# Antibody Fv designs against a glutaredoxin family protein

The target is a glutaredoxin family protein from a Spirochaetales bacterium.

Target sequence: MIDRAYFDRSGATEGDPKVYLYALSDCEHCRAGMAYLDAHRIPYRYVYVDQLPPEVRINFKKEVGRRFYRNLLFPMLELPNGELLFGFEEPIWREKLDLPSL

Starting Fv, numbered sequentially along each chain: VH: QVQLQQSGAELVRPGTSVKVSCKASGYTFTDYAIEWIKQRPGQGLEWIGVIIPENGLKNYNEKFRVKATLTADKSSSTAYMQLSSLTSDDSAVYFCARFDFDYWGQGTLVTVSA VL: DIVMTQAAPSVPVTPGESVSISCRSSKSLLEADGDNELFWFLQRPGQSPQVLIYRALVRDSGVPDRFSGSGSGTAFTLRISRVEAEDVGVYYCMQLLQSPPTFGSGTRLEIK

All structures and binding outcomes here are computed predictions, not experimental measurements.

## Design 1: L:Glu37 to Asp, L:Tyr54 to Trp

L:Glu37, in CDR-L1, forms a salt bridge with Lys61, and framework residue L:Tyr54 grazes Ile58 (H: and L: mark the binder's heavy and light chains; target residues have no prefix). Together, the changes increase predicted affinity, and both are kept. L:Asp37 makes no steady contact, but L:Glu31 takes up a salt bridge to Lys61. L:Trp54 packs against Lys62, and its larger ring may cover the lysine's hydrocarbon stem.

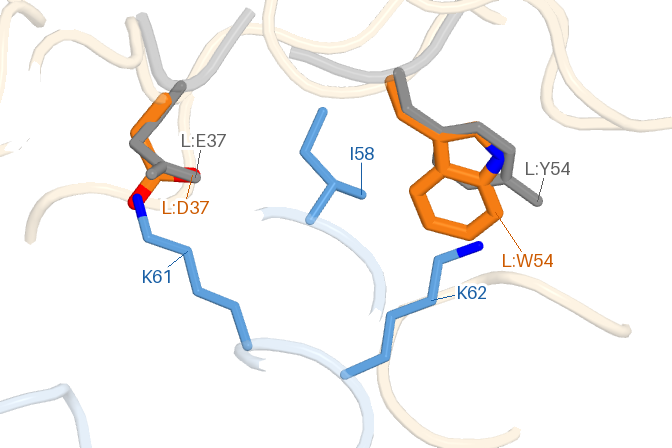
L:Tyr54 to Trp and L:Glu37 to Asp near Ile58, Lys61 and Lys62, with old side chains gray, new ones orange and target residues blue. Dashes in these pictures mark polar contacts in a single prediction; the text follows the consensus of the predictions, so the two can differ.

## Design 2: L:Asp35 to Tyr, L:Val58 to Gly

L:Asp35 in CDR-L1 forms salt bridges with Arg57 and Lys61, while L:Val58 in CDR-L2 rests against Glu55 and Ile58. The short version: much worse predicted binding. No reliable bound arrangement emerges. Losing the charge pairing, the valine's packing or both could be responsible.

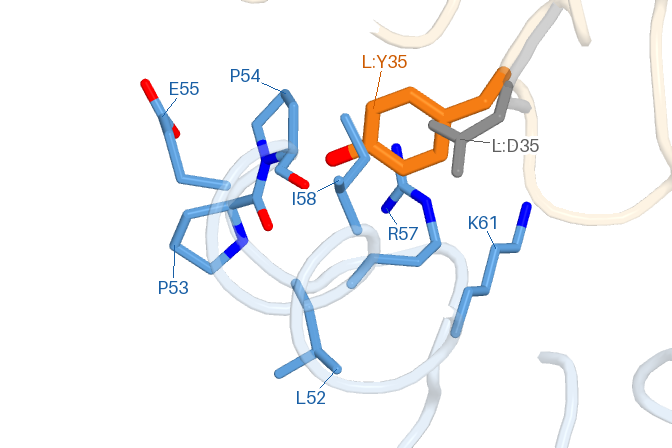
L:Asp35 to Tyr, overlaid on the earlier design's pose near Arg57, Ile58 and Lys61.

## Design 3: H:Asp31 to Thr, L:Arg55 to Lys

H:Asp31 in CDR-H1 forms a salt bridge with Arg66. L:Arg55 in CDR-L2 lies against Ile58 and the like-charged Lys61. Following these changes, the modelled complex shows impaired binding. H:Thr31 only brushes Arg66 and Tyr69. L:Lys55 keeps the Ile58 contact and stays near Lys61 without packing on it, so the pair seems to give up contacts without relieving repulsion.

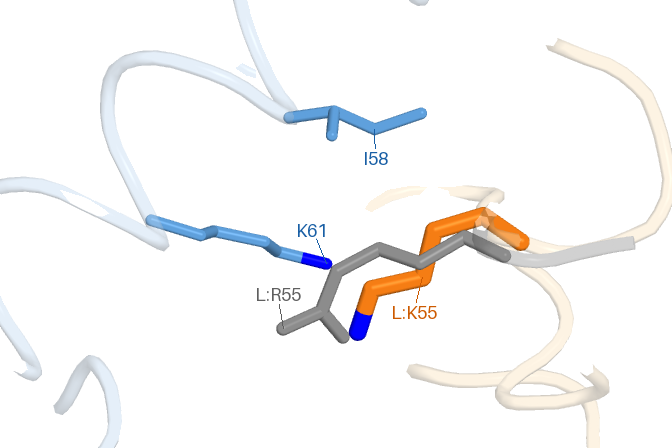
L:Arg55 to Lys beside Ile58 and Lys61.

## Design 4: L:Asp35 to Asn, L:Arg55 to Lys

These changes replace the acid bridging Arg57 and Lys61 and the arginine lying against Ile58 and Lys61. If both are introduced, the predicted verdict is severe impairment. The Fv finds no convincing placement. Asparagine keeps aspartate's shape without its charge, and L:Lys55 accompanies a milder loss in design 3, so suspicion falls on the missing charge.

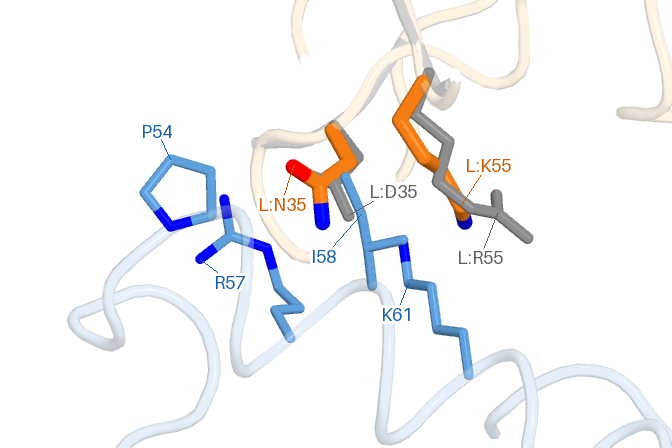
L:Arg55 to Lys and L:Asp35 to Asn, overlaid on the earlier design's pose near Arg57, Ile58 and Lys61.

## Design 5: H:Tyr32 to Asp, H:Glu35 to Leu

In CDR-H1, H:Tyr32 packs against Arg66 and H:Glu35 lightly touches Tyr69. In this variant, predicted recognition of the target is poorer. H:Asp32 still touches Arg66 but forms no salt bridge, and H:Leu35 has no lasting contact. An aromatic face may suit this arginine better, though the lost glutamate could also matter.

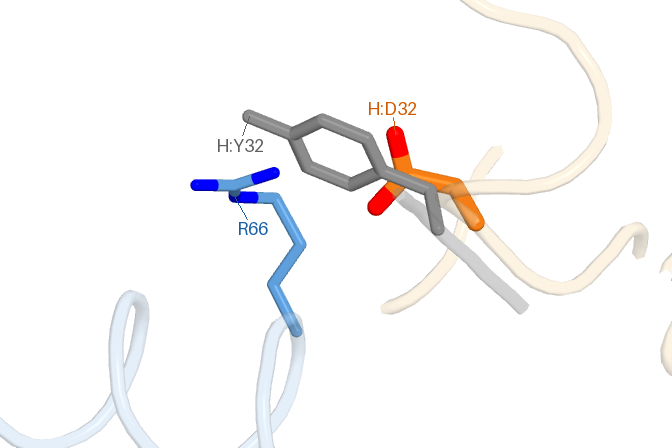
H:Tyr32 to Asp beside Arg66.

## Design 6: L:Leu96 to Arg

L:Leu96, in CDR-L3, has no steady contact with the target. Taken on its own, the change is predicted to favor binding, and it joins the best design so far. L:Arg96 hydrogen-bonds to Tyr69 in a target loop, probably because its long, polar side chain reaches a partner that leucine cannot.

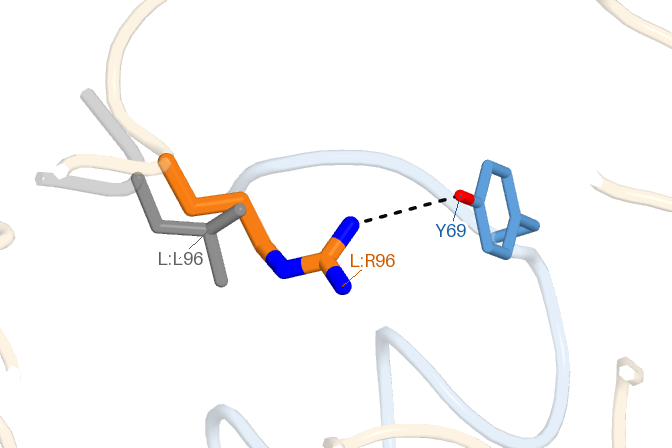
L:Leu96 to Arg beside Tyr69.

## Design 7: H:Phe99 to Thr

H:Phe99, in CDR-H3, packs against Gly65, Arg66 and Tyr69. The change sharply decreases the binder's predicted affinity. H:Thr99 retains only Tyr69. Glycine leaves the helix surface exposed to a flat ring, and threonine is probably too small to cover it.

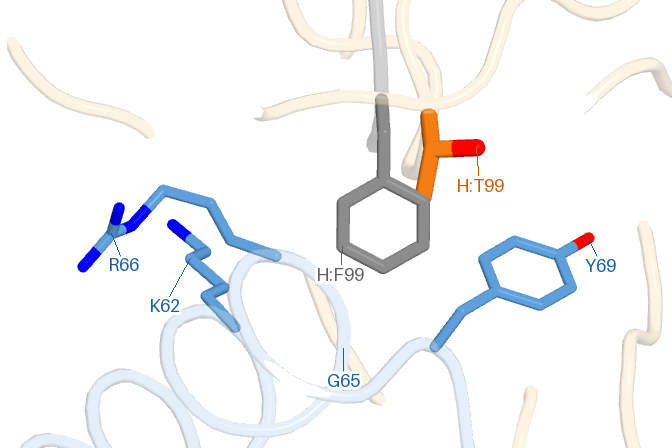
H:Phe99 to Thr near Lys62, Gly65, Arg66 and Tyr69.

## Design 8: L:Asp33 to Gly

L:Asp33, in CDR-L1, sits against Asp50 and Arg57 and forms a salt bridge with Lys61. In short: binding is predicted to be far weaker. L:Gly33 merely skims these residues and Leu24. Removing the side chain costs packing and charge, and may loosen the loop. L:Arg55 no longer sits close to Lys61, but any relief seems insufficient.

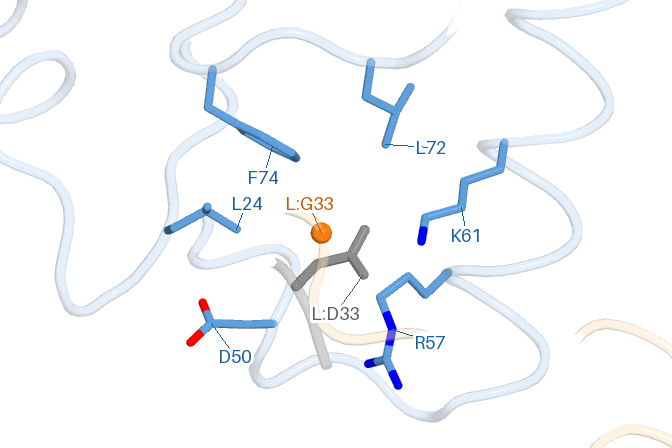
L:Asp33 to Gly near Leu24, Asp50, Arg57 and Lys61.

## Design 9: H:Asp31 to Trp, L:Asp35 to Ile

H:Asp31 now makes a backbone hydrogen bond with Arg66, and L:Asp35 pairs with Arg57 and Lys61. Following the changes, computed binding is greatly impaired. H:Trp31 hardly meets Arg66, and L:Ile35 packs on Arg57 and Ile58 without salt bridges. L:Asp33 trades its packing for a backbone hydrogen bond with Arg57. Hydrophobic bulk appears a poor substitute for at least one of these acids.

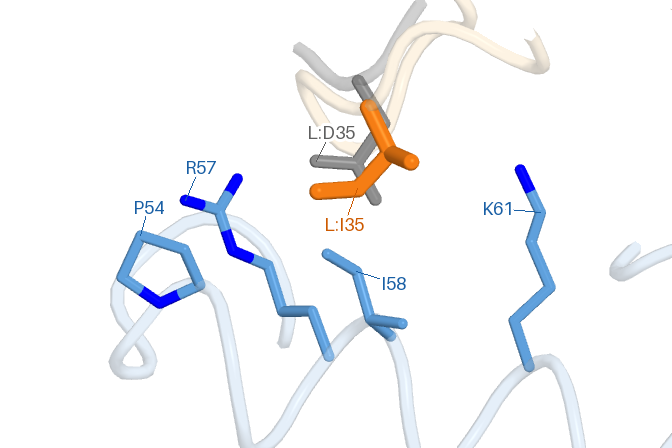
L:Asp35 to Ile near Arg57, Ile58 and Lys61.

## Design 10: H:Ala33 to Thr

H:Ala33, in CDR-H1, packs against Tyr69. With threonine introduced, the predicted verdict is impairment. H:Thr33 still meets Tyr69, and H:Phe99 gains contact with Lys62, so the contacts do not explain the loss.

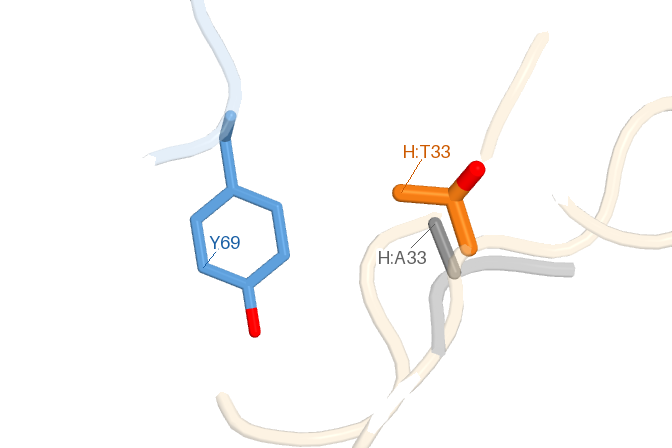
H:Ala33 to Thr beside Tyr69.

## Design 11: H:Phe99 to His, L:Asp37 to Glu

H:Phe99 covers Gly65, Arg66 and Tyr69, while L:Asp37 just grazes Asn71. In this variant, modelled recognition is poorer. H:His99 packs on Gly65 and hydrogen-bonds to its backbone, but leaves Arg66 and Tyr69. The restored L:Glu37 bridges to Lys61, while L:Glu31 loses that pairing and L:Asp33 comes off Asp50. The new polar contacts apparently fail to repay these losses.

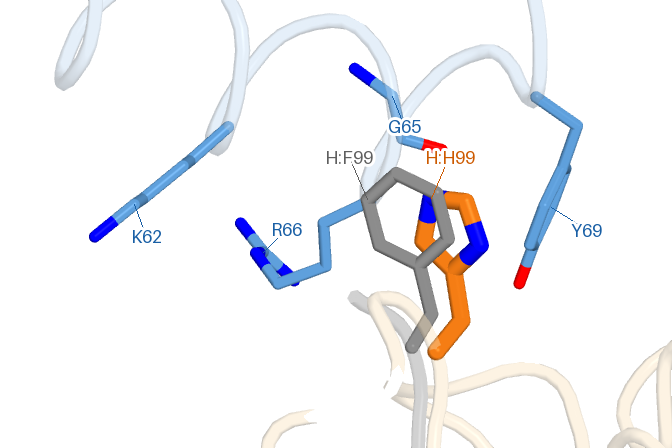
H:Phe99 to His near Gly65, Arg66 and Tyr69.

## Design 12: L:Asp35 to Asn, L:Arg96 to Tyr

L:Asp35 pairs with Arg57 and Lys61, and L:Arg96 hydrogen-bonds to Tyr69. Taken together, the changes are predicted to disfavor binding strongly. No dependable complex emerges, as with L:Asn35 in design 4. The missing charge is again a plausible cause, although replacing L:Arg96 may contribute.

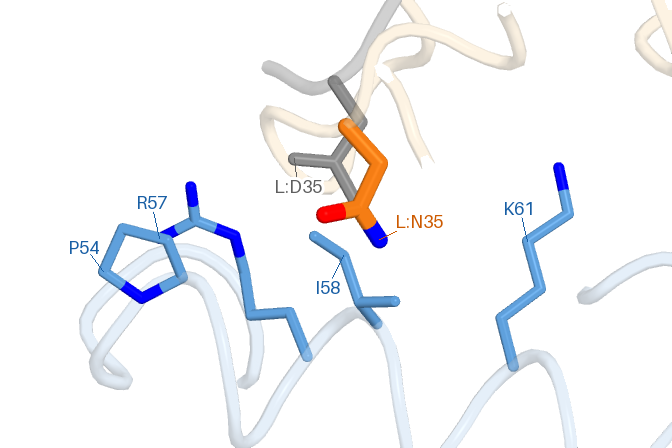
L:Asp35 to Asn near Arg57, Ile58 and Lys61.

## Design 13: L:Trp54 to Tyr, L:Leu57 to Glu

L:Trp54 packs against Lys62, while L:Leu57 in CDR-L2 makes no consistent contact. These changes decrease the binder's predicted affinity. L:Tyr54 also packs on Lys62, and L:Glu57 finds no partner. The smaller ring may cover less surface, but the contacts leave the cause unclear.

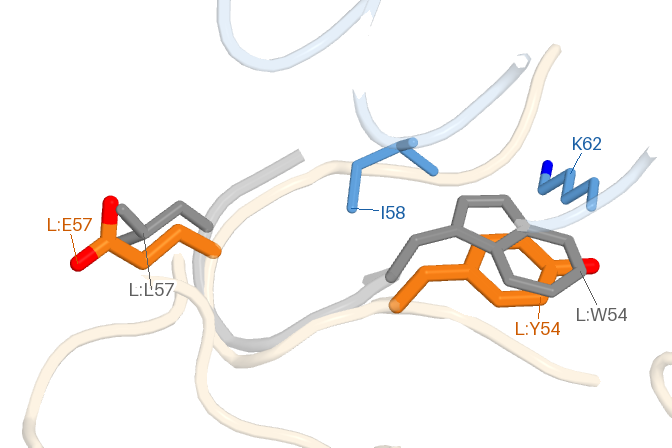
L:Trp54 to Tyr and L:Leu57 to Glu, with Ile58 and Lys62.

## Design 14: L:Asp33 to Trp

L:Asp33 touches Asp50 and Arg57 and pairs with Lys61. The short version: little change in predicted binding, so the aspartate stays. L:Trp33 packs against Asp50, Asn71, Leu72 and Phe74. L:Glu31 gains a hydrogen bond to Asn71, and L:Asp37 bridges to Lys61 as L:Asp35 lets go of it. New packing and rearranged polar contacts seem to offset the lost charge, compensation that glycine lacks.

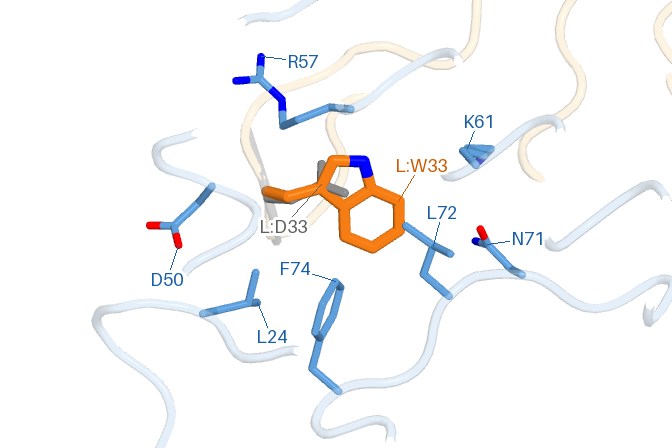
L:Asp33 to Trp near Asp50, Lys61, Asn71, Leu72 and Phe74.

## Design 15: H:Ala33 to Pro, H:Ile52 to Leu

H:Ala33 in CDR-H1 and H:Ile52 in CDR-H2 both pack against Tyr69. Following these changes, the complex shows improved predicted binding, and both are carried forward. Both new residues keep Tyr69, H:Pro33 also reaches Arg66, and H:Phe99 adds Lys62. That last contact also appears with H:Thr33, so it is unlikely to explain the gain alone. Proline may stiffen the loop, or leucine may fit the ring better.

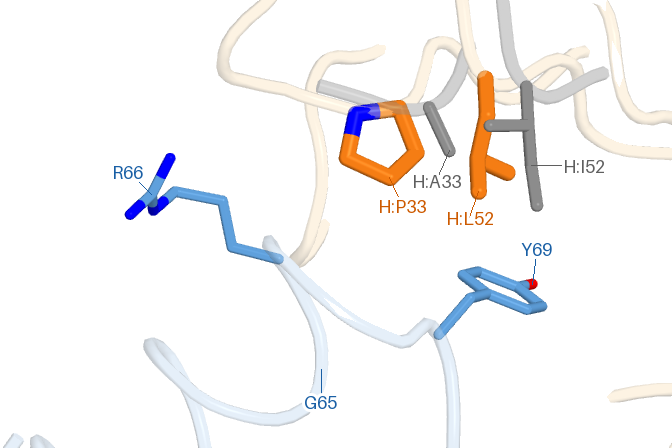
H:Ala33 to Pro and H:Ile52 to Leu near Gly65, Arg66 and Tyr69.

## Design 16: H:Phe99 to Tyr, H:Asp100 to Gln

In CDR-H3, H:Phe99 spans Lys62, Gly65, Arg66 and Tyr69, while H:Asp100 brushes Lys62. If both changes are made, the computed verdict is major impairment. H:Tyr99 keeps only Gly65, and H:Gln100 still just brushes Lys62. The light chain gains contacts along Glu55, Arg57 and Ile58, but CDR-H1 loses its hydrogen bonds with Arg66 and Tyr69, and H:Pro33 leaves Arg66. The added hydroxyl may displace the heavy chain, though the lost charge could contribute.

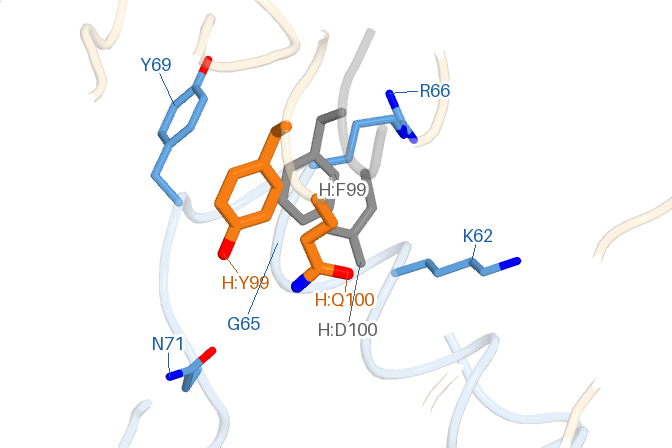
H:Phe99 to Tyr and H:Asp100 to Gln near Lys62, Gly65, Arg66 and Tyr69.

## The final design

Design 15 is the best overall, with a confidently modelled interface and far better predicted binding than the start. It carries H:Ala33 to Pro, H:Ile52 to Leu, L:Glu37 to Asp, L:Tyr54 to Trp and L:Leu96 to Arg.

Final sequence: VH: QVQLQQSGAELVRPGTSVKVSCKASGYTFTDYPIEWIKQRPGQGLEWIGVILPENGLKNYNEKFRVKATLTADKSSSTAYMQLSSLTSDDSAVYFCARFDFDYWGQGTLVTVSA VL: DIVMTQAAPSVPVTPGESVSISCRSSKSLLEADGDNDLFWFLQRPGQSPQVLIWRALVRDSGVPDRFSGSGSGTAFTLRISRVEAEDVGVYYCMQRLQSPPTFGSGTRLEIK

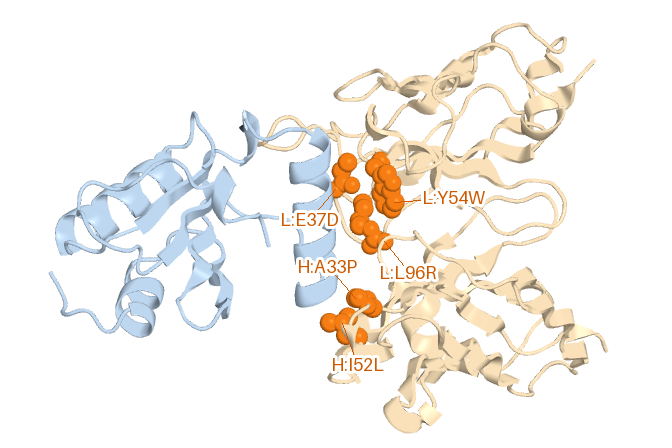
The final complex, with the target pale blue, the binder pale orange and side chains that differ from the start as orange spheres.

## What this target wants from a binder

At Arg57 and Lys61, the predictions favor acidic CDR-L1 partners: L:Glu31, L:Asp33 and especially L:Asp35. Every design replacing L:Asp35 fares far worse, though each carries another change. L:Asp33 can give way to tryptophan, but not glycine. Nearby, L:Trp54, L:Arg55 and L:Val58 supply packing around Ile58.

Across Lys62, Gly65, Arg66 and Tyr69, the predictions favor the nonpolar ring of H:Phe99. Arg66 is also met by H:Asp31, H:Tyr32 and H:Pro33. Tyr69 suits compact nonpolar neighbors (H:Pro33, H:Val50 and H:Leu52) alongside hydrogen-bonding partners (H:Glu35 and L:Arg96).

The predictions argue against neutralizing L:Asp35, stripping the side chain from L:Asp33, putting threonine in place of H:Ala33, or making H:Phe99 smaller or more polar.